Recognizing a greasy groove with charged edges: a nanobody against an S100-A1-like protein

The target is an S100-A1-like protein from the corn snake Pantherophis guttatus, a member of the calcium-binding S100 family. The binding site poses a mixed problem. Leu44, Ile56, Leu60, Leu76, Val80 and Ile82 of the target offer an oily surface that rewards buried hydrophobic side chains, but Glu45, Lys55, Asp59, Arg84, Glu90 and Glu91 surround it with charge, and Thr79 and Thr83 add small polar groups. A binder has to fill the greasy part without leaving the charged rim unanswered.

Target sequence: MPRQLERAMEIIINVFHQYSSKGGDKDKLSKKELKELLQKELGLETQKYPEGVDKIMRDLDQNGDGQVSFQEFVNLAVTVLITRNPSFSEET

The binder is a nanobody, a single antibody domain that reaches its target mainly through three loops, CDR1, CDR2 and CDR3. Its residues are numbered straight along the chain.

Starting binder: QVQLVETGGGLVQPGGSLRLSCAASGFPFFLFGVGWARQVPGKGLEWVSYINDQGTARYQDSVKGRFTISRDNAKSTVYLQMNSLKPEDTAVYYCATLYIRLRTLEPRYSWGQGTQVTVSS

Predicted structure:
């Protein structure tokens, strides 16, 4: 039986691959795949605010290839986690 | 560059209302939460309210029921509606966000210049 944290990490990996495997490079997310993932899995209104997704891509995409690696996706997921849960993010 | 600009402060009598606005730019606004803090004269900085990316709001106990935070992602703007104002609400109000650099996860707090709210009879 996998430990709870190991199970959570497997879920993160599986969600990433569910979207990255739809086409192109099956180990990276295209902009379209990222938009779908963020909308369906994190409840972000990516279709309504396309300029916001463009900014996310520019901030994440280190090598400029227009795609998001697993590591870059994890950074985005952690960012959403922290900012959505203010007990972890607020400093006054 | 992350920018936050507060407007809407002023002088108001006790029991009155003000609406503060925080115009944000330079980051993917819809991804981040935004909050309000206030600097009370002679005291430290204290948080007032926070609204996350999903629109879930939190409030300091002393303002619950009187203040309402909201956001308009289309305008990249956060509002603080302040009703039933009291003299102890007198402060400089700052809009703030925890911007996390996506490439590095380095957290950076960004603050506006502040707007003065004075509640006096």
């Amino acid at each position: 039986m996998p430990r709870q944290l190991e199970r959570a990490m497997e879920i993160i990996i599986n969600v990433f691959h569910q979207y990255s495997s739809k086409g192109g490079d099956k180990d990276k997310l295209s902009k379209k795949e990222l938009k779908e993932l963020l909308q369906k899995e994190l409840g972000l209104e990516t279709q309504k605010y396309p300029e916001g997704v463009d900014k996310i891509m520019r901030d994440l995409d280190q090598n400029g290839d227009g795609q998001v690696s697993f590591q870059e996706f994890v950074n985005l997921a952690v960012t959403v986690l922290i900012t959505r849960n203010p007990s972890f993010s607020e400093e006054t | 560059q992350v920018q936050l600009v507060e407007t809407g402060g002023g002088l108001v009598q006790p029991g009155g209302s003000l609406r503060l606005s925080c115009a944000a730019s330079g980051f993917p606004f819809f991804l981040f939460g935004v909050g309000w803090a206030r600097q009370v004269p002679g005291k430290g900085l204290e948080w007032v309210s926070y609204i996350n990316d999903q629109g879930t709001a939190r409030y300091q106990d002393s303002v619950k029921g009187r203040f309402t935070i909201s956001r308009d992602n289309a305008k990249s703007t956060v509002y603080l509606q302040m009703n039933s104002l009291k003299p102890e609400d007198t402060a400089v109000y700052y809009c703030a966000t925890l911007y996390i650099r996506l490439r590095t996860l380095e957290p950076r707090y960004s603050w506006g210049q502040g707007t003065q709210v004075t509640v006096s009879s």

No laboratory measurements stand behind this account: the structures and the binding effects are all computational predictions.

In the starting model, Phe30 and Leu31 of CDR1 and Leu102 of CDR3 cover much of the oily surface, while Asp53 of CDR2 forms a salt bridge with target Arg84. Each mutant below is built on the current lead and compared with it.

The first mutant combines Q54I in CDR2 with L98F and Y109A in CDR3, and is predicted to be damaging. Gln54 had a side-chain hydrogen bond to the backbone of target Gly43 and packed against Arg84; Ile54 keeps only slight contact with both. Phe98 does gain packing on target Ser89, whereas Ala109 loses the light touch that Tyr109 had there. A likely reason is that isoleucine cannot replace the hydrogen bond of glutamine, though the three changes are not separated. The starting binder remains the current lead.

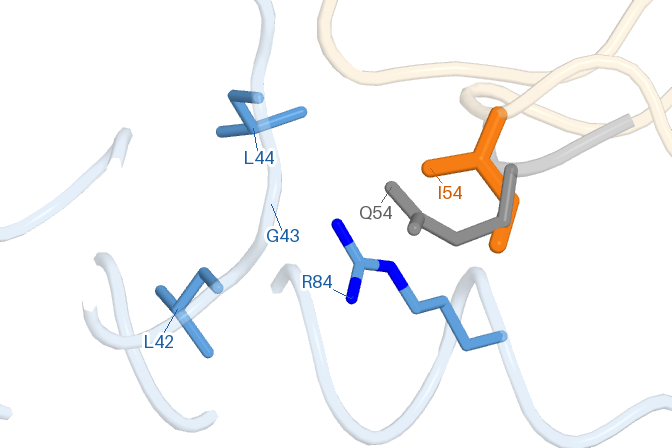
Q54I, with the old side chain in gray, the new one in orange and target residues Leu42, Gly43, Leu44 and Arg84 in blue. In every panel, a dashed line is a polar contact in that particular model; the text goes by what most predictions agree on, which may be fewer bonds.

The next mutant carries P28V in CDR1 and L98R in CDR3. It is predicted to be advantageous and becomes the current lead. Val28 packs on target Lys55 and Ile56 just as Pro28 did. Arg98 leaves the neighborhood of Thr83 and Ser89 for light contact with Ile82, Phe88 and Glu90, where its positive charge may suit the glutamate. The listed contacts do not really explain the gain, since Leu31 and Tyr50 both lose hydrogen bonds to Thr83, and the credit cannot be divided between the two changes.

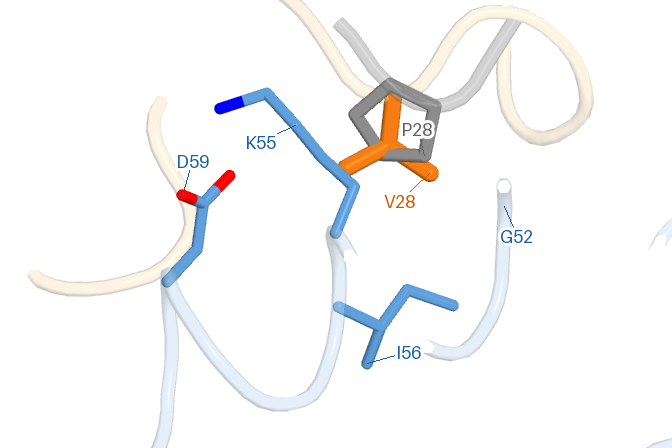
P28V beside target residues Gly52, Lys55, Ile56 and Asp59.

Y50F in CDR2 is then joined by L105Q and P107S in CDR3. This mutant comes out ahead in the prediction, and all three changes are carried forward. Leu105 had packed on target Asn75 and Val78. Gln105 gives up the valine but stays against Asn75, adding side-chain hydrogen bonds to the Asn75 backbone and to Thr79. Phe50 makes slight contact with Thr83, where Tyr50 had nothing steady, and residue 107 touches nothing before or after. The polar amide of Gln105 probably suits this polar patch, but no mutant tests it alone.

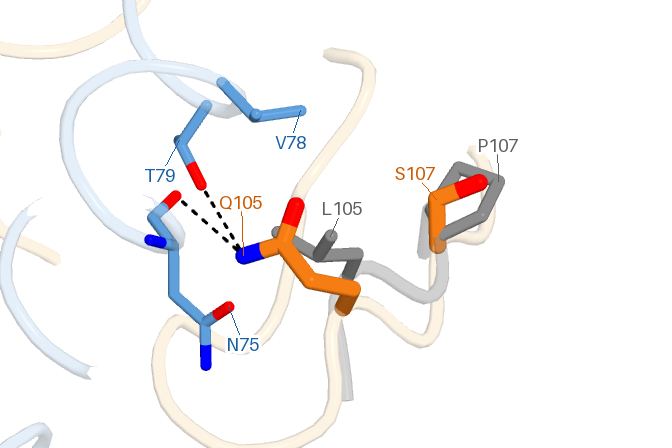
L105Q and P107S near target residues Asn75, Val78 and Thr79.

L102Y, a single change in CDR3, ranks worse than the current lead, which stands. Leu102 sits in the oily center of the site, packed on target Ile56, Asp59, Leu60, Leu76 and Thr79. Tyr102 keeps all of these except Ile56. Around it, Leu31 loses Leu76, the backbone of Arg103 loses its hydrogen bond to Asn75, and Gln105 no longer packs there. The larger, more polar tyrosine seems a poorer match for this greasy spot than leucine.

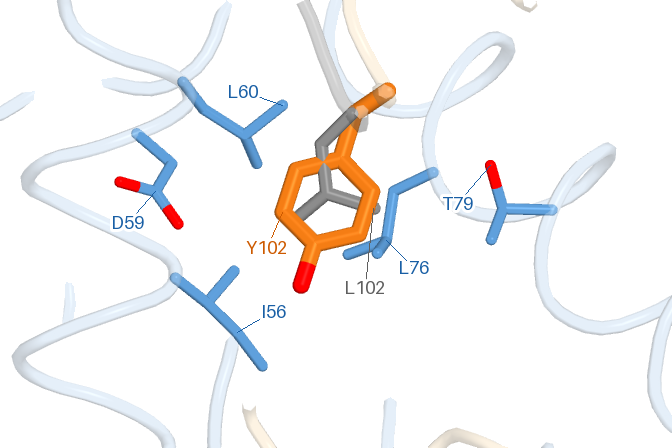
L102Y among target residues Ile56, Asp59, Leu60, Leu76 and Thr79.

Three loops change at once in the mutant with L31V, F50S and Y99W, which is predicted to be severely damaging; the lead does not move. Leu31 had packed on target Leu44, Ile56 and Leu76. Val31 keeps the backbone hydrogen bond to Thr83 but none of that packing, plausibly because its side chain is smaller. Ser50 and Trp99 lose the faint contacts their predecessors had with Thr83 and Asp59. Trp47 of the framework gains packing on Glu91, but Asn52 and Arg58 come away from Arg84 and Pro86. The blame stays shared.

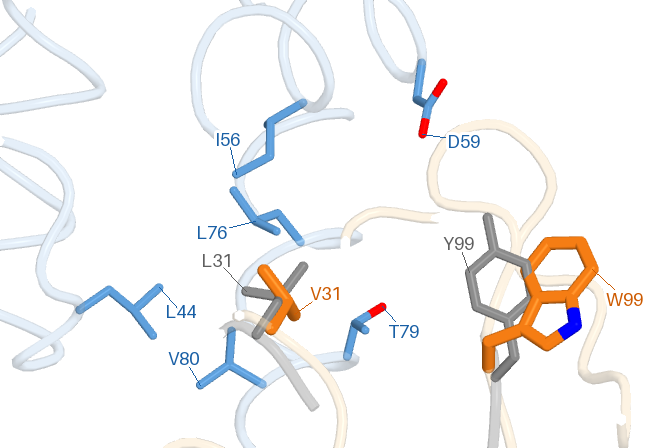
L31V and Y99W with target residues Leu44, Ile56, Asp59, Leu76, Thr79 and Val80.

A mutant with L31N and F32L in CDR1 and D53E in CDR2 is expected to hurt binding badly, so it is set aside. The whole binder shifts on the target. Asn31 and Leu32 are left with only light contacts, where Leu31 had packed on Leu44, Ile56 and Leu76 and Phe32 on Thr79 and Thr83. Glu53 has no steady partner, although it keeps the negative charge that Asp53 paired with Arg84. Phe27 and Phe29 find new packing as Val28 loses all of its own. Placing polar asparagine on an oily surface is a probable contributor, but the changes are not isolated.

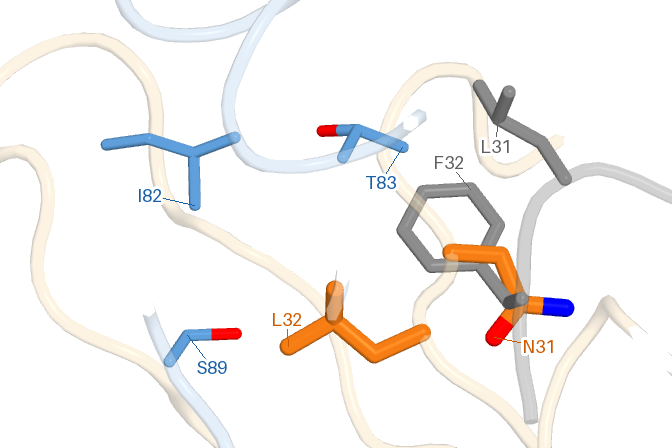
L31N and F32L near target residues Ile82, Thr83 and Ser89, with the old binder laid onto the new pose.

L31F, N52S and I100V come next, one in each CDR, and this mutant ranks far worse than the current lead, which is kept. Phe31 packs widely, on target Leu44, Ile56, Leu76, Thr79 and Val80, but the backbone hydrogen bond to Thr83 is gone. Ser52 makes no steady contact, whereas Asn52 had packed on Arg84 and hydrogen-bonded to its backbone. Val100 keeps the packing of Ile100 on Thr79 and Ile82. More greasy contact evidently does not ensure a better prediction; the lost polar contacts may matter more here.

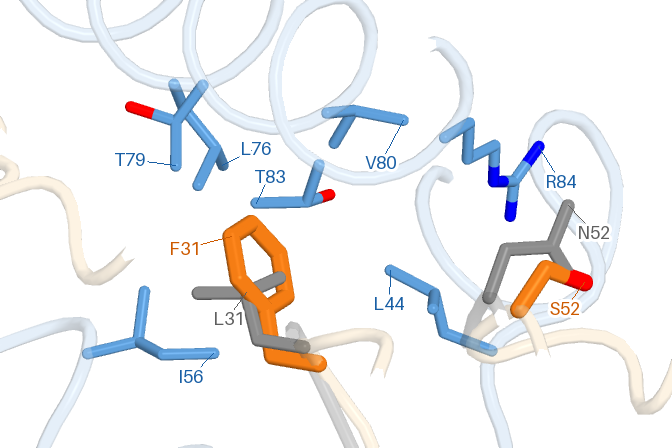
L31F and N52S with target residues Leu44, Ile56, Leu76, Thr79, Val80, Thr83 and Arg84.

In CDR2, F50G and D53R are made together. The pair is predicted to be highly damaging, and the lead is unchanged. Phe50 had only a slight contact with target Thr83, but Asp53 held a salt bridge with Arg84. The model finds no reliable placement for this mutant, so its new contacts cannot be read. Arginine at position 53 would bring positive charge toward the positive Arg84, a likely source of repulsion, though F50G may also contribute.

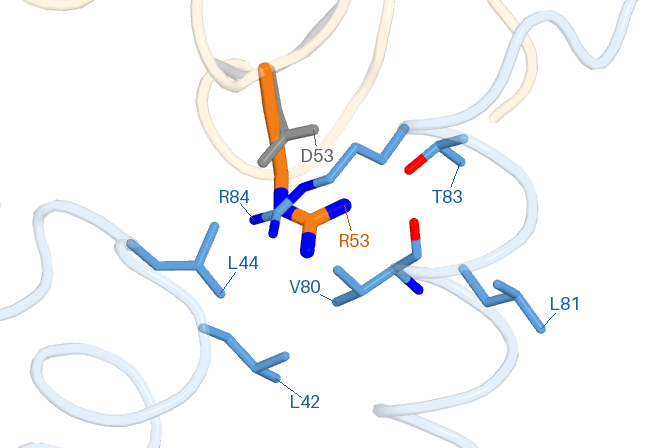
D53R, laid onto the pose of the earlier design, near target residues Leu42, Leu44, Val80, Leu81, Thr83 and Arg84.

V28Y changes CDR1 alone, and it comes out behind in the prediction. The current lead therefore keeps Val28, which packs on target Gly52, Lys55 and Ile56. Tyr28 trades Gly52 for Asp59, to which it also hydrogen-bonds, and Phe50 and Ile100 gain packing on Pro86 and Thr83. Against this, Phe30 loses Thr46, Leu102 loses Asp59 and Tyr109 loses Glu91. The bulk of tyrosine may disturb its neighbors by more than its new hydrogen bond repays.

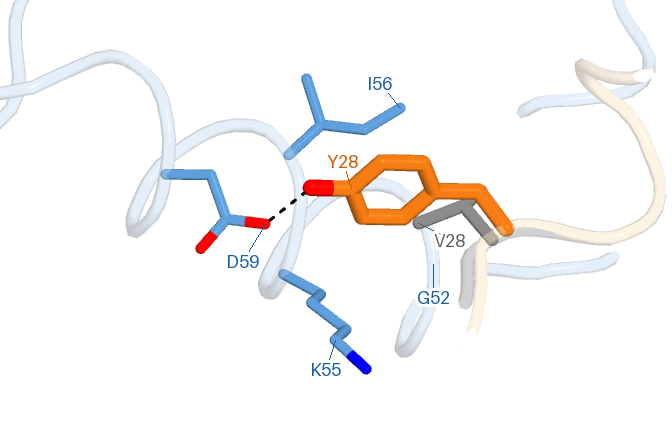
V28Y beside target residues Gly52, Lys55, Ile56 and Asp59.

The mutant with N52R in CDR2 and Y109F in CDR3 is predicted to be strongly damaging and goes no further. Arg52 forms side-chain hydrogen bonds to the backbones of target Thr83 and Arg84, one more partner than Asn52 had, but it no longer packs on Arg84. Phe109 moves from Glu91 to Thr92. The backbones of Leu102 and Arg103 gain hydrogen bonds to Asp59, while Val28, Phe30 and Leu31 each lose a packing contact. Two like charges, Arg52 and Arg84, now lie close together, which could account for part of the loss.

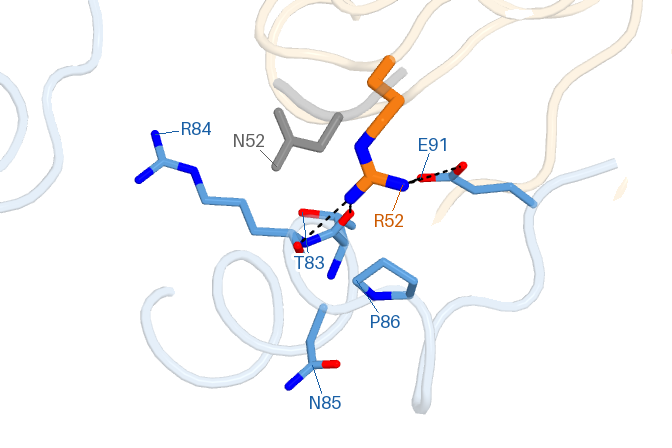
N52R near target residues Thr83, Arg84, Asn85, Pro86 and Glu91.

G35T in CDR1, with L102W and Y109G in CDR3, gives a mutant that is expected to hurt binding severely. The lead stays in place. Trp102 still packs on target Ile56, Asp59, Leu60 and Leu76, exchanging Thr79 for Asn75. Thr35 only grazes Thr92, and Gly109 loses the packing of Tyr109 on Glu91. Phe30 also loses Ile56, and Leu31 loses Leu76. The large tryptophan may crowd a place that leucine fills neatly, but the other two changes could share the damage.

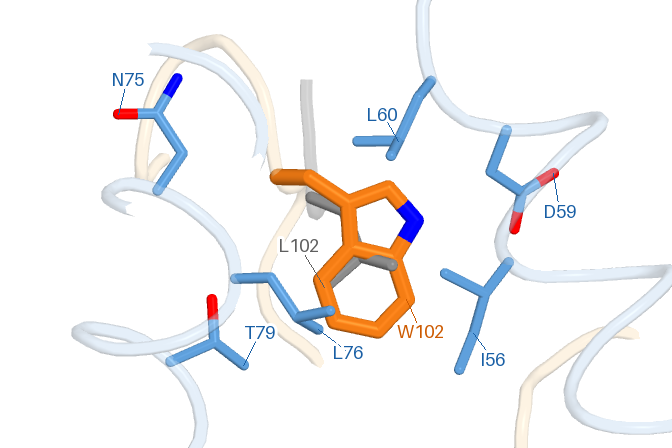
L102W among target residues Ile56, Asp59, Leu60, Asn75, Leu76 and Thr79.

F32Y in CDR1 is combined with R103I and Y109F in CDR3. This mutant is predicted to be tolerated, ranking about level with the current lead, and is not adopted. Tyr32 packs on target Thr79 and Thr83 as Phe32 did. Ile103 adds Leu60 to the packing of Arg103 on Gln62 and keeps the backbone hydrogen bond to Asn75. Phe109 loses Glu91, and Leu102 loses Ile56 and Asp59, while Phe50 gains Pro86. Small gains and losses may cancel, but the combination cannot show which change does what.

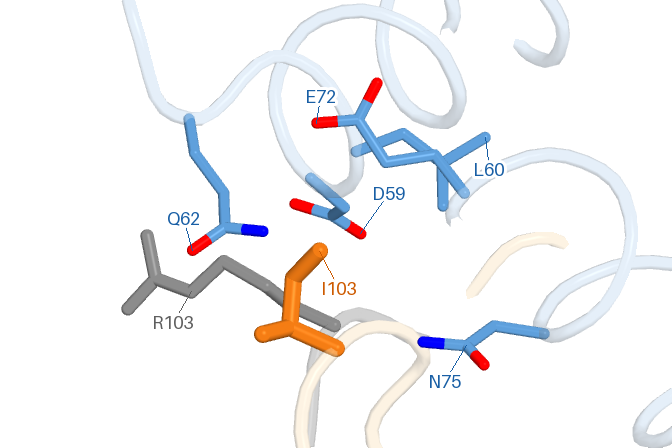
R103I with target residues Asp59, Leu60, Gln62, Glu72 and Asn75.

F32T, made alone in CDR1, is predicted to be severely damaging, and the lead keeps Phe32. The aromatic ring had packed on target Thr79 and Thr83; Thr32 manages only a light touch on Thr83. The loss spreads: the backbone of Leu31 no longer hydrogen-bonds to Thr83, and Asn52 loses both its packing on Arg84 and its hydrogen bond to that residue's backbone. Threonine is probably too small to do the work of the ring.

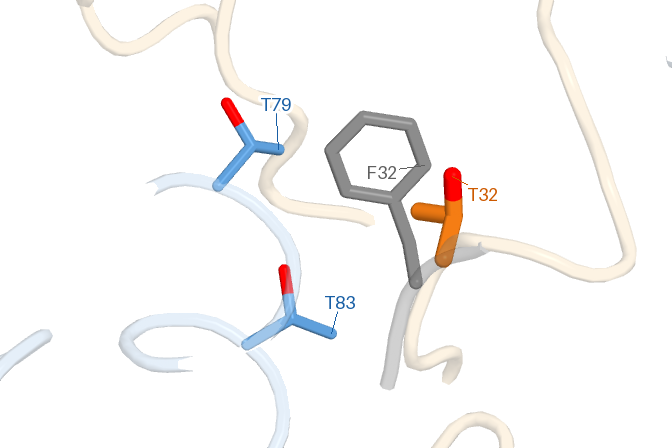
F32T facing target residues Thr79 and Thr83.

L31F returns, this time beside I100T in CDR3, and the pair ranks far worse than the unchanged lead. Leu31 had packed on target Leu44, Ile56 and Leu76, and Ile100 on Thr79 and Ile82. No trustworthy placement emerges for the mutant, so the fate of these contacts is unknown. Threonine is smaller and more polar than isoleucine, a likely handicap beside Ile82, though L31F could be equally responsible.

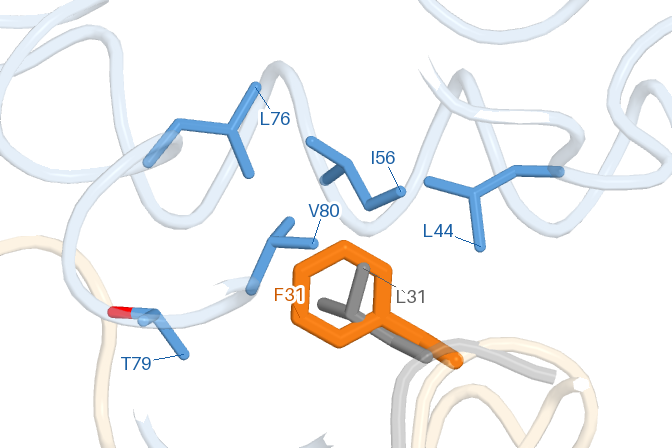
L31F with target residues Leu44, Ile56, Leu76, Thr79 and Val80.

F32Y by itself is predicted to be advantageous, and Tyr32 enters the current lead. It packs on the same two target residues as Phe32, Thr79 and Thr83. Elsewhere, Phe50 gains packing on Pro86, Arg98 packs on Ser89, and the Arg103 side chain hydrogen-bonds to the backbone of Asp61. Tyrosine keeps the aromatic ring and adds a hydroxyl, which may sit comfortably near the two polar threonines, although no new hydrogen bond from Tyr32 appears.

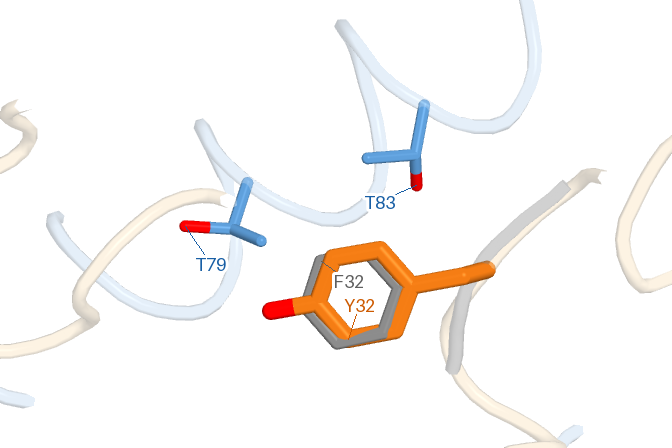
F32Y facing target residues Thr79 and Thr83.

Y109F is now tested alone in CDR3. It makes little difference in the prediction, so the current lead keeps Tyr109. Phe109 packs on target Glu91 exactly as the tyrosine did. Arg58 gains packing on Phe88, and Arg98 loses it on Ser89. Since the ring remains and only the hydroxyl goes, that hydroxyl is probably of little importance here.

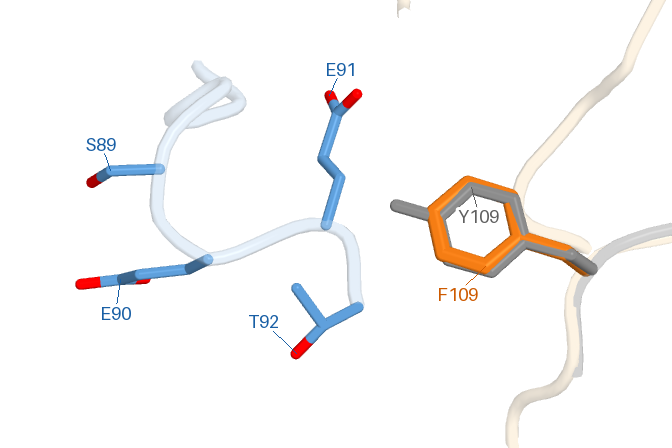
Y109F near target residues Ser89, Glu90, Glu91 and Thr92.

D53L, a lone change in CDR2, is predicted to be gravely damaging and is left behind. Asp53 had packed on target Arg84 and formed a salt bridge with it. With Leu53, the model no longer gives a dependable placement, so nothing can be said about replacement contacts. Leucine has no charge to offer Arg84, and losing that attraction is the simplest explanation.

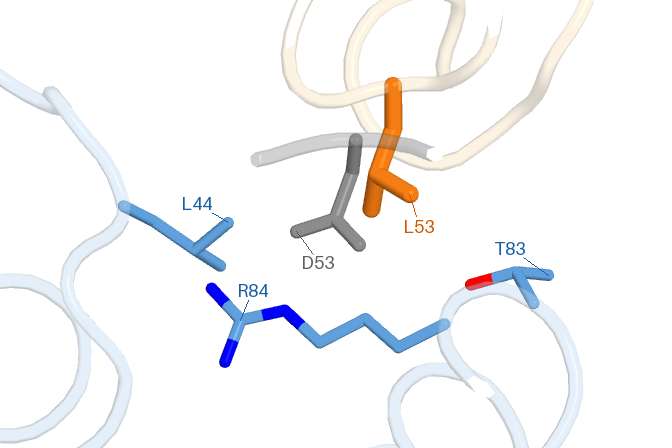
D53L near target residues Leu44, Thr83 and Arg84.

R98G, also a single change, lies in CDR3 and is expected to hurt binding badly; the lead retains Arg98. That arginine had packed on target Ile82 and Ser89, and Gly98 has no steady contact at all. Asn52 also loses its packing on Arg84, and the backbones of Leu102 and Arg103 lose their hydrogen bonds to Asn75. Glycine has no side chain with which to reach the target, and its flexibility may also loosen the loop.

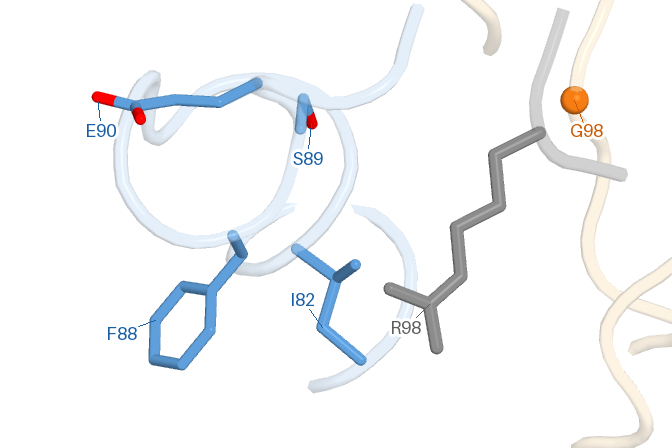
R98G near target residues Ile82, Phe88, Ser89 and Glu90.

V28Y reappears with F50E and D53Q, both in CDR2. This mutant is predicted to be severely damaging and does not replace the lead. Val28 had packed on target Gly52, Lys55 and Ile56, Phe50 on Pro86, and Asp53 had paired with Arg84. Once more the model yields no reliable placement. Gln53 is polar but uncharged and so cannot restore the salt bridge, a probable factor, yet the three changes remain entangled.

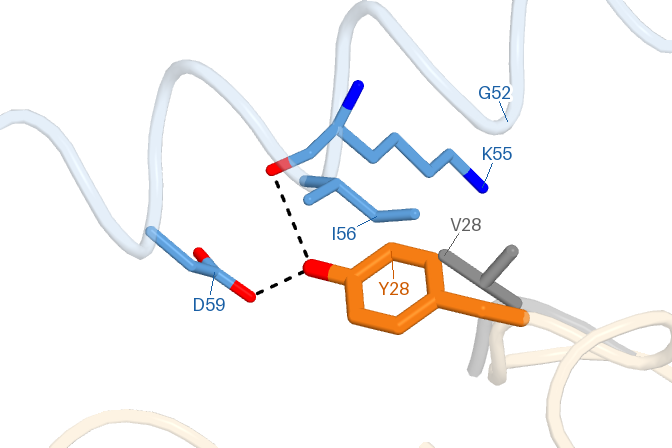
V28Y beside target residues Gly52, Lys55, Ile56 and Asp59.

The best design overall is therefore the lead that took in F32Y. It carries P28V, F32Y, Y50F, L98R, L105Q and P107S, and is predicted to be far better than the starting binder.

Final binder: QVQLVETGGGLVQPGGSLRLSCAASGFVFFLYGVGWARQVPGKGLEWVSFINDQGTARYQDSVKGRFTISRDNAKSTVYLQMNSLKPEDTAVYYCATRYIRLRTQESRYSWGQGTQVTVSS

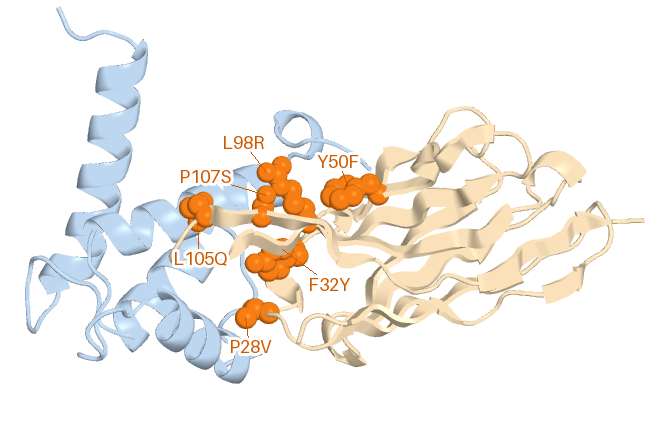
The whole complex, with the target in pale blue, the binder in pale orange and the side chains that differ from the start as orange spheres.

Taken together, the predictions favor a binder that meets each part of this site with matching chemistry. At the oily center, position 102 favors leucine: tyrosine alone ranks worse, and tryptophan fails in company. Position 31 also appears to want leucine, since valine, asparagine and phenylalanine all appear in failed mutants, though never alone. Position 32 wants an aromatic ring against target Thr79 and Thr83, with tyrosine preferred to phenylalanine and threonine clearly poor.

On the charged rim, Asp53 is the residue to protect. Leucine alone is very damaging there, and arginine, glutamine and even glutamate occur only in mutants that fail. Asn52 beside it looks well suited to Arg84, with serine and arginine both found in poor combinations. Arg98 is favored over glycine, and Gln105 arrives with a gain shared by its companions. Position 28 prefers the compact valine to tyrosine, while position 109 accepts either tyrosine or phenylalanine.

The predictions advise against removing the charge at position 53, shrinking the ring at 32, enlarging the side chain at 102 or emptying position 98. They also warn against judging a change by its own new contacts alone, because V28Y gains a hydrogen bond and still ranks worse.